The binder covers a mostly helical surface of a non-specific lipid-transfer protein from the Rosaceae. Exposed leucine and methionine side chains give this surface a greasy character, with a glutamine, threonines and acidic glutamates among them. The binder is an antibody Fv, made of a heavy-chain and a light-chain variable domain.

Target sequence: MGPANGITCQEALMTLMPCEPYLVGSGPGSPAVPCCAGVQTLVSEATSPEIRRNLCECLKTAAAGMKIDPGRLTAIPEYCKVSVPVPLDPNVDCSNLCSQLRSS

Starting design: VH: QVQLQQSGAELMNPGASVKISCKSTGYTSNIGFVEWVKQRPGHGLEWMGEIFLGIGIKNHNEKFKGKAIFTADASSNTAYMELSSLTSEDSAVYYCARPPSLYTIELAYWGQGTLVTVSA VL: DVLMTQTPLSLPVSLGDQASISCRSSQTVYNFLGYYMLEWYLQKPGQSPKLLIYKASNRHSGVPDRVSGSGSGTDFTLKISRVEAEDLGVYYCFQRRGSRRTFGGGTKLEIK

Here is the predicted structure of the unmutated complex.
């Protein structure tokens, strides 16, 4: 089977754990430093269309089980100063991410 | 307080299929990872794979692709593993196990095990 | 695939002894987050495995201080400073770096 070093769904969720209080509206009004560091790390590890698609499905599934504030989710790129290669939308179609790679 | 309850022991004929369940109680969410582990009598533990409850993102040990099928019903917090084309090599205790939360990895919670015996 | 080699296969001890179990991986278990993705489990006869250690050195809740994990790279050790009857059983290391996950072959801790 494929590469042993690809980031997994479980690793991605572990990386983004510090973002949960911000995203669900229970913490401060901005993401904590570890949250932004996690987002930057995840973006840098999402190096291929297949990894990005798998992570998209993973995060979408996790978000469906949480009460995510959509405004806080969409504010992540600006607050954390990252360029996110996918739309930050809980309803995103993960199957089409290859055609959306260079959206900036 | 968290408990994983597995379905009961199965005595199966060669060539048949069996479906094992793993129901979680005590979690605050009905999504999360369920991992499956095989242990043949007198042998060590062998990781089979995992499923993310909900849409069912899966990660298999290649040895068990084609042998084991993972499914889930997130609304009842239940994971399933189906073993097909049973042989004597499939006679084992099968465990499900879960981490404490979405953000943790360690398998803190284990089911009681399900014994599958495939008659000779 | 990542091979996990445990030594010894059997470790006879007297109660009160120190015990040391080795686990070696064929590839690094250090991940991009800076963690050693290595866990230790204890299985007593007739029971499900129980988590002892995760991320190489973190004790799970309820695990006594006499049980500790250490190591780096590919070499890891579980130590029990004073063996008690409740510590007897088979110890497994487990690596979970990335998508491939592997148990070691086990080490049986038993009375001399």
């Amino acid at each position: 089977m494929g590469p042993a070093n690809g980031i997994t769904c479980q690793e991605a969720l572990m990386t983004l754990m510090p973002c949960e209080p911000y995203l669900v509206g229970s913490g401060p009004g901005s993401p904590a430093v570890p949250c932004c560091a996690g987002v930057q790390t995840l973006v840098s590890e999402a190096t291929s269309p297949e990894i990005r698609r798998n992570l998209c499905e993973c995060l979408k599934t996790a978000a469906a089980g949480m009460k995510i504030d959509p405004g806080r989710l969409t504010a992540i790129p600006e607050y954390c100063k990252v360029s996110v290669p996918v739309p930050l939308d809980p309803n995103v179609d993960c199957s089409n991410l290859c055609s959306q790679l260079r959206s900036s | 307080q968290v408990q994983l309850q597995q379905s009961g022991a199965e005595l199966m004929n060669p060539g048949a299929s069996v479906k094992i369940s793993c129901k979680s109680t005590g979690y605050t969410s009905n999504i999360g990872f369920v991992e499956w582990v095989k242990q043949r009598p007198g042998h060590g533990l062998e990781w089979m794979g995992e499923i993310f409850l909900g849409i069912g993102i899966k990660n298999h040990n290649e040895k068990f692709k084609g042998k084991a099928i993972f499914t889930a019903d997130a609304s009842s917090n239940t994971a399933y593993m189906e073993l097909s084309s049973l042989t004597s090599e499939d006679s084992a205790v099968y465990y499900c196990a879960r981490p404490p939360s979405l953000y943790t990895i360690e398998l803190a919670y284990w089911g009681q095990g399900t014994l599958v015996t495939v008659s000779a | 695939d990542v091979l996990m080699t445990q030594t010894p296969l059997s470790l006879p001890v007297s109660l009160g002894d120190q015990a040391s179990i080795s686990c070696r991986s064929s590839q690094t278990v250090y991940n991009f987050l800076g963690y050693y993705m290595l866990e230790w489990y204890l299985q007593k006869p007739g029971q499900s495995p129980k988590l002892l250690i995760y991320k190489a050195s973190n004790r799970h809740s309820g695990v006594p201080d006499r049980v500790s994990g250490s190591g780096s790279g590919t070499d890891f050790t579980l130590k029990i400073s004073r063996v008690e009857a409740e510590d007897l059983g088979v110890y497994y290391c487990f690596q979970r770096r990335g998508s491939r996950r592997t148990f070691g072959g086990g080490t049986k801790l038993e009375i001399k």

Every structure and binding verdict here comes from computation rather than experiment. Residues are numbered sequentially along each chain, not by an antibody numbering scheme. Each mutant is built from and compared with the working design, the best so far.

## Mutant 1: light-chain R101Y

Light-chain R101, in CDR-L3, hydrogen-bonds to target Q10. Provided R101Y is present, the binder's hold on the target is predicted to loosen, so the starting design stays. The mutant cannot be placed reliably, but a rigid tyrosine may be unable to reproduce the bond that flexible arginine makes.

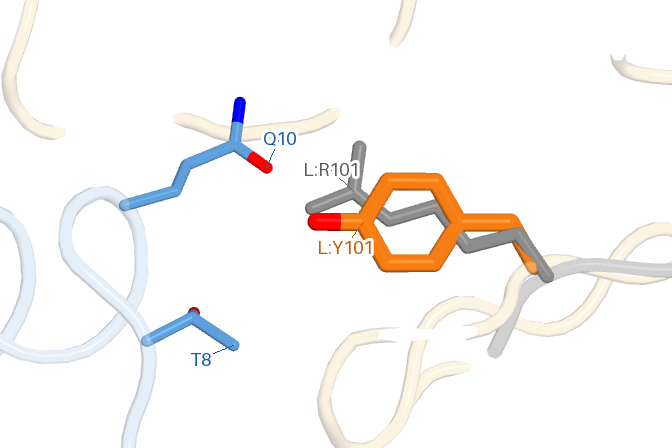
Light-chain R101Y is overlaid on the earlier pose near target T8 and Q10, with the old side chain gray, the new one orange and target residues blue. These views use one predicted model apiece and draw its polar contacts as dashes; some don't hold up in repeat predictions, and the text doesn't count them.

## Mutant 2: heavy-chain I55Q/I57M/Y103F

In heavy-chain CDR-H2, I55 grazes target T61 and I57 rests against target E57 and C58. Heavy-chain Y103, in CDR-H3, covers target L13, M17 and E20, hydrogen-bonding to the glutamate. By the model's reckoning, this mutant is the stronger binder, and it becomes the working design.

Heavy-chain Q55 settles against target T61, and heavy-chain M57 keeps its predecessor's partners. Heavy-chain F103 gives up the hydrogen bond but adds target M66. A nonpolar ring plausibly suits this greasy patch, though no single swap can take the credit.

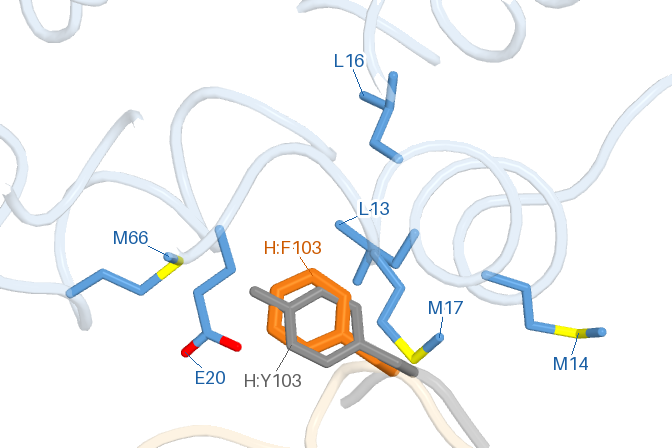
Heavy-chain Y103F is shown with target L13, M17, E20 and M66.

## Mutant 3: heavy-chain F33Y/I105E, light-chain L33I/R101Y

Heavy-chain F33 lies over target C9, Q10 and L13, and heavy-chain I105 over target Q10 and M14. Light-chain L33 touches target M14 and T15, while light-chain R101 bonds to target Q10. Predicted binding is far weaker than the working design's, and the swaps are dropped.

No dependable structure emerges. Light-chain R101Y is already unfavorable alone, and placing a charge beside target M14 may add to the cost.

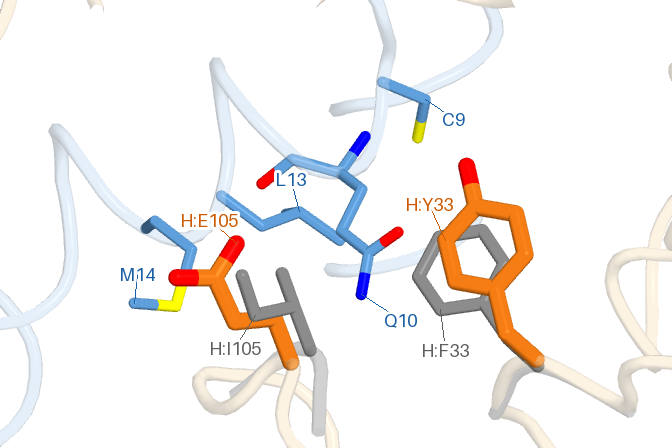
Heavy-chain F33Y/I105E is shown with target C9, Q10, L13 and M14.

## Mutant 4: heavy-chain F33G/F52V/L53M, light-chain S99W

Heavy-chain F33 covers target C9, Q10 and L13, and heavy-chain F52 meets target C9, T61 and A62. Heavy-chain L53 only brushes target T61, as light-chain S99 does target P3 and T8. Against the target, this mutant performs far worse in the model and is set aside.

Its position on the target is uncertain. Removing both rings around target C9 could leave a hollow, although the bulky tryptophan might also interfere.

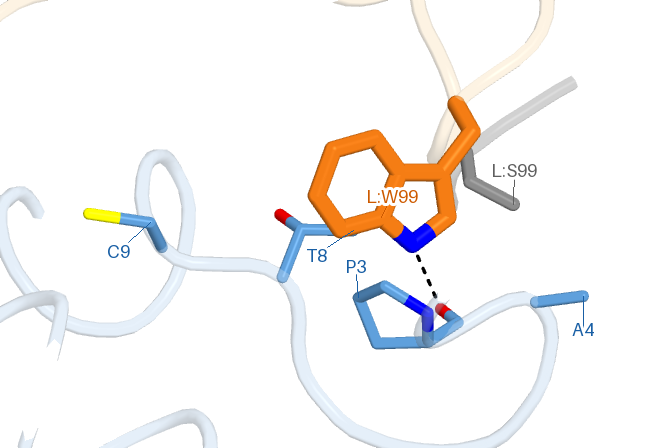
Light-chain S99W is shown with target P3, A4, T8 and C9.

## Mutant 5: heavy-chain G54K/L102V, light-chain R101K

Heavy-chain G54 skims target T61, heavy-chain L102 sits against target L13 and M66, and light-chain R101 bonds to target Q10. With these swaps, the binder's hold is expected to loosen greatly, so none is kept.

The model finds no convincing arrangement. Lysine may crowd the glycine's place, or the shorter replacements may fall short of their partners, but these effects cannot be separated.

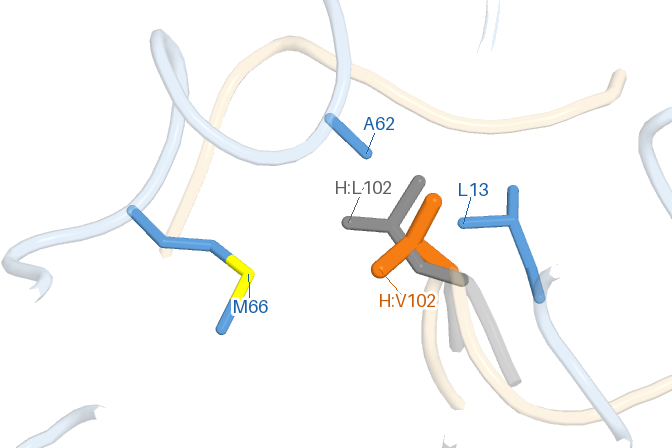
Heavy-chain L102V is shown with target L13, A62 and M66.

## Mutant 6: heavy-chain Q55S

Heavy-chain Q55 leans on target T61. The model rates Q55S a stronger binder than the working design, which it replaces. Serine keeps the same partner, so the contacts do not explain the gain. A small polar group may simply fit beside the threonine with less loss of flexibility.

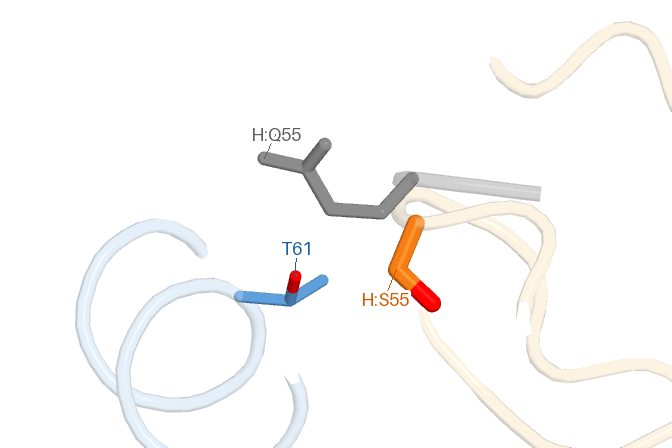
Heavy-chain Q55S is shown with target T61.

## Mutant 7: heavy-chain L102R

Heavy-chain L102, in CDR-H3, rests against target L13. Computed binding of L102R is weaker, and leucine stays.

Arginine still touches target L13, reaches target A62 and hydrogen-bonds to the backbone of target A62 and A64. However, heavy-chain I31 loses target G65, and light-chain L33 loses target M14. The new bonds probably fail to repay those losses and the cost of bringing a charge into greasy surroundings.

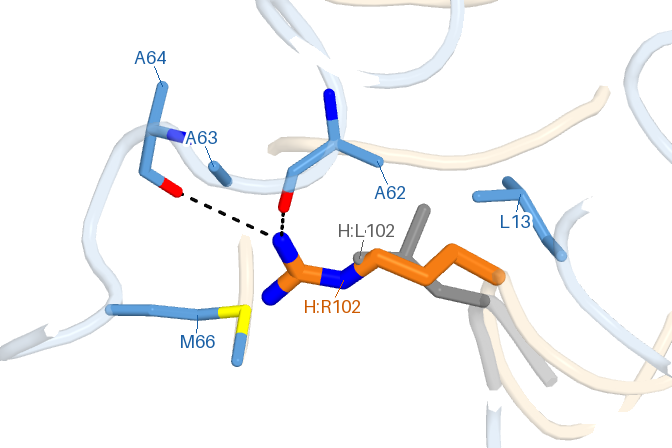
Heavy-chain L102R is shown with target L13, A62, A64 and M66.

## Mutant 8: heavy-chain E35S

Heavy-chain E35, in CDR-H1, makes only glancing contact with target Q10. In the model, E35S performs on par with the working design and is not adopted. Serine has no steady contact with the target, suggesting that the glutamate contributes little in this design.

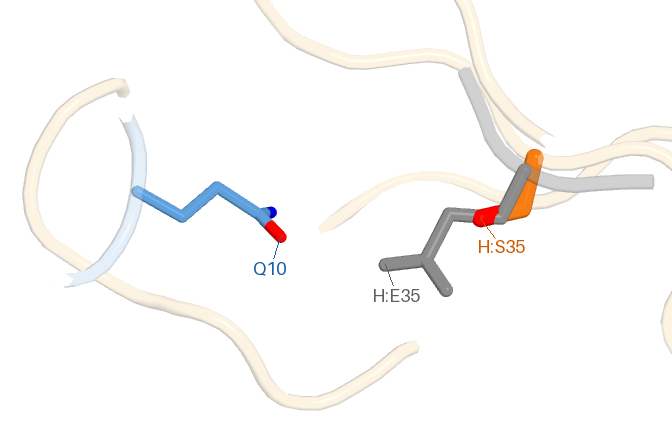
Heavy-chain E35S is shown with target Q10.

## Mutant 9: heavy-chain F52L

Heavy-chain F52, in CDR-H2, spans target C9 and T61. With F52L present, the binder's hold is predicted to stay about the same, and phenylalanine remains. Leucine keeps target T61 but loses target C9, so a smaller hydrophobic side chain appears sufficient here.

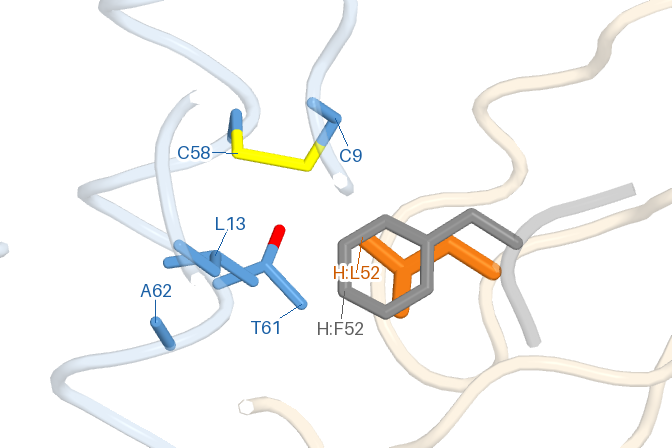
Heavy-chain F52L is shown with target C9, T61 and nearby L13.

## Mutant 10: heavy-chain S55I

Heavy-chain S55 touches target T61, and this swap restores the starting residue. By the model's reckoning, S55I is a weaker binder, so serine stays.

Isoleucine meets target E57 as well as T61, while heavy-chain I31 loses its contact with that threonine. Together with mutant 6, this suggests that extra bulk here hinders the loops from seating well.

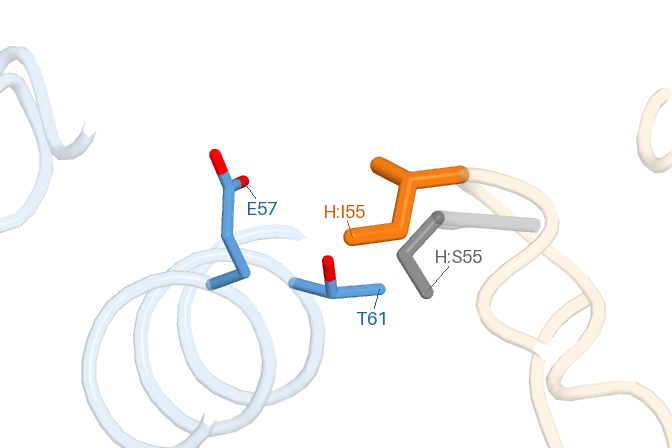
Heavy-chain S55I is shown with target E57 and T61.

## Mutant 11: heavy-chain T104R

Heavy-chain T104, in CDR-H3, just reaches target Q10. Predicted binding of T104R matches that of the working design, which is retained. Arginine finds no lasting partner on the target and probably points away, where its size and charge matter little.

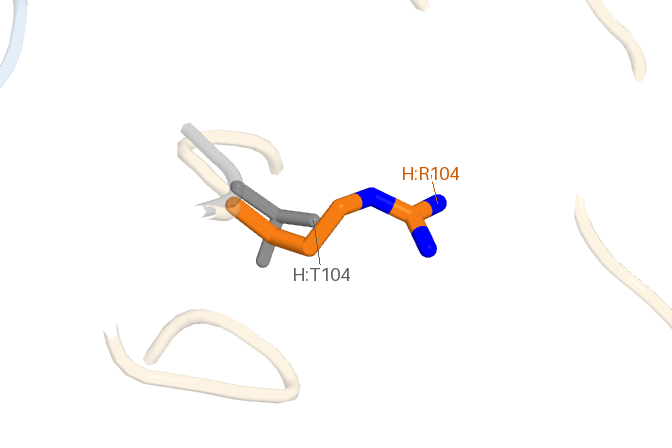
Heavy-chain T104R is shown, with no target residue close enough to draw.

## Mutant 12: heavy-chain F103G

Heavy-chain F103 spreads across target L13, M17, E20 and M66. F103G performs worse against the target in the model and is discarded.

Glycine only grazes target L13, M14 and M17, and neighboring heavy-chain L102 loses target L13. The ring probably both buries the greasy patch and helps hold the loop in place.

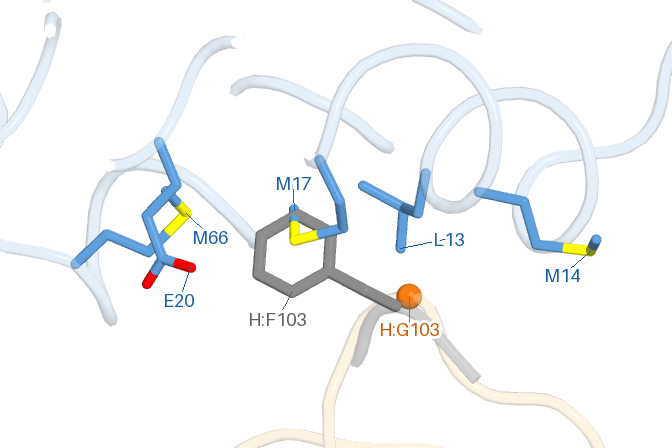
Heavy-chain F103G is shown with target L13, M17, E20 and M66.

## Mutant 13: light-chain Y30R/N31K/F32L/M37L

These swaps all lie in CDR-L1. Light-chain Y30 has no steady target contact, light-chain N31 brushes target M14, and light-chain M37 rests against that methionine. Light-chain F32 touches target I7, E11, T41 and E45. With the swaps present, the binder's hold is predicted to tighten, and this becomes the working design.

Light-chain R30 forms salt bridges with target E11 and E45, while light-chain L32 lies against target E11, M14 and T15. Light-chain L37 keeps target M14, and light-chain K31 has no steady partner. Elsewhere, light-chain L33 trades target M14 for P18, and heavy-chain E35 gains a hydrogen bond to target Q10. Matching positive charge to the glutamates and leucine to the methionine is a plausible explanation, but no swap is tested alone.

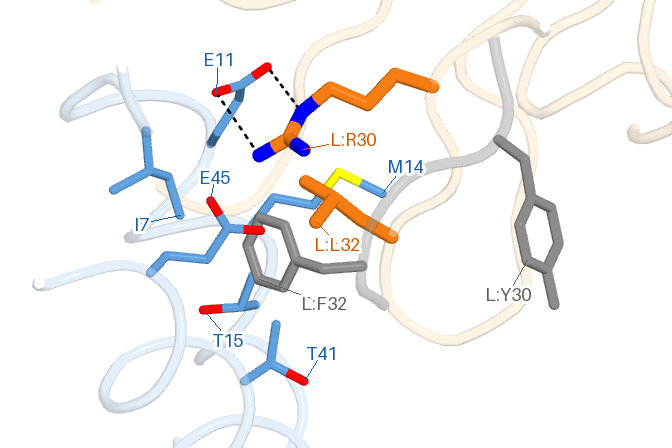
Light-chain F32L/Y30R is shown with the old binder overlaid on the new pose, near target E11, M14, T15 and E45.

## Mutant 14: heavy-chain F33L/F103L, light-chain S99L

Heavy-chain F33 covers target C9, Q10 and L13, while heavy-chain F103 covers target L13, L16, M17, E20 and M66. Light-chain S99 skims target T8. The model judges this mutant a far weaker binder, and it is dropped.

Heavy-chain L33 keeps only target Q10, heavy-chain L103 loses target L16 and M66, and light-chain L99 settles against target T8. Heavy-chain F52 and M57 pick up target L13 and C9, respectively, but heavy-chain I31 and L102 lose contacts. The leucines likely cannot fill the space left by the rings.

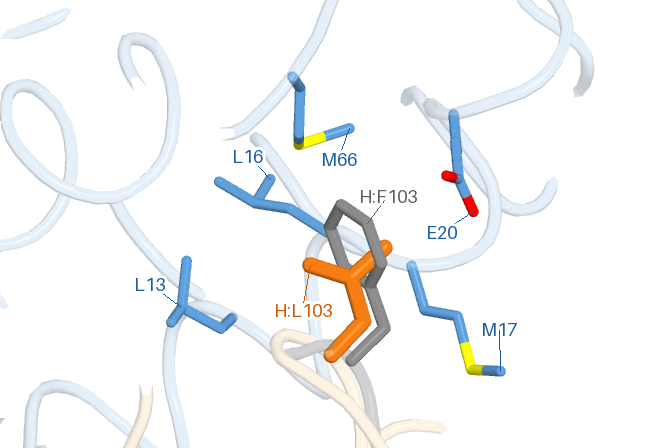
Heavy-chain F103L is shown with target L13, L16, M17, E20 and M66.

## Mutant 15: heavy-chain L102I

Heavy-chain L102 now nestles among target L13, A62 and M66. Computed binding of L102I is on par with the working design's, so leucine stays. Isoleucine keeps the same partners, while heavy-chain F52 gains target L13 and heavy-chain M57 gains target C9. Hydrophobic bulk seems to matter more here than exact branching.

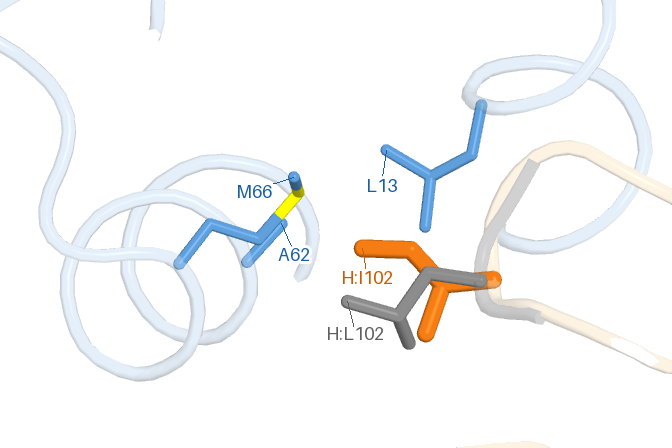
Heavy-chain L102I is shown with target L13, A62 and M66.

## Mutant 16: light-chain L33A

Light-chain L33 touches target T15 and P18. In the model, L33A performs about as well as the working design and is not carried forward. Alanine keeps target T15 and loses P18, suggesting that the proline contact adds little.

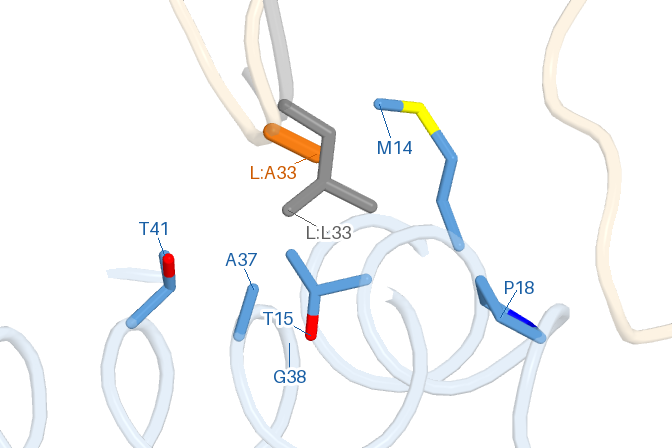
Light-chain L33A is shown with target M14, T15 and P18.

## Mutant 17: heavy-chain F33A/S55R, light-chain G98A

Heavy-chain F33 lies over target C9, Q10 and L13, and heavy-chain S55 touches target T61. The backbone of light-chain G98 hydrogen-bonds to target E11. With these swaps, the binder's hold is expected to loosen greatly, and the working design stands.

Heavy-chain A33 retains only target Q10, and light-chain A98 loses the backbone bond. Heavy-chain R55 forms a salt bridge with target E57 but also approaches the like charge of target K60. Neighboring contacts shift too. Lost packing, the lost bond and repulsion could each contribute.

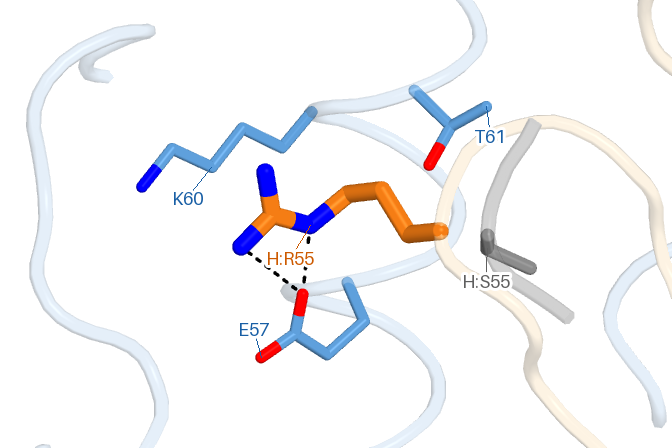
Heavy-chain S55R is shown with target E57, K60 and T61.

## What the target wants

The best design is mutant 13, which carries heavy-chain I55S/I57M/Y103F and light-chain Y30R/N31K/F32L/M37L. It has a confidently modelled interface and is predicted to bind far better than the starting design.

Final design: VH: QVQLQQSGAELMNPGASVKISCKSTGYTSNIGFVEWVKQRPGHGLEWMGEIFLGSGMKNHNEKFKGKAIFTADASSNTAYMELSSLTSEDSAVYYCARPPSLFTIELAYWGQGTLVTVSA VL: DVLMTQTPLSLPVSLGDQASISCRSSQTVRKLLGYYLLEWYLQKPGQSPKLLIYKASNRHSGVPDRVSGSGSGTDFTLKISRVEAEDLGVYYCFQRRGSRRTFGGGTKLEIK

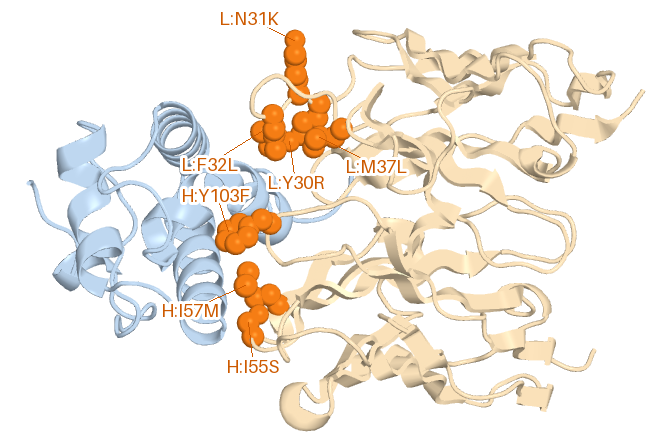
The whole final complex is shown with the target pale blue, the binder pale orange and side chains that differ from the start as orange spheres.

The predictions favor hydrophobic cover around target L13, M17 and M66, supplied by phenylalanine at heavy-chain 103 and leucine or isoleucine at heavy-chain 102. Heavy-chain F33, over target C9, Q10 and L13, also looks important: every mutant replacing it fares far worse in the model, though always alongside other swaps. Heavy-chain I105 and light-chain L32 and L37 give target M14 nonpolar neighbors.

Among polar contacts, the predictions favor keeping light-chain R101, which joins light-chain R96 and heavy-chain E35 in bonding to target Q10. The best design also keeps light-chain G98 against target E11 and places light-chain R30 by target E11 and E45, though neither contribution is isolated. Beside target T61, a small serine is preferred at heavy-chain 55.

Heavy-chain 35, 52 and 104 and light-chain 33 each tolerate the swap tested alone. The changes to avoid, by these predictions, are removing the ring at heavy-chain 103, putting arginine at heavy-chain 102, adding bulk at heavy-chain 55 and placing tyrosine at light-chain 101.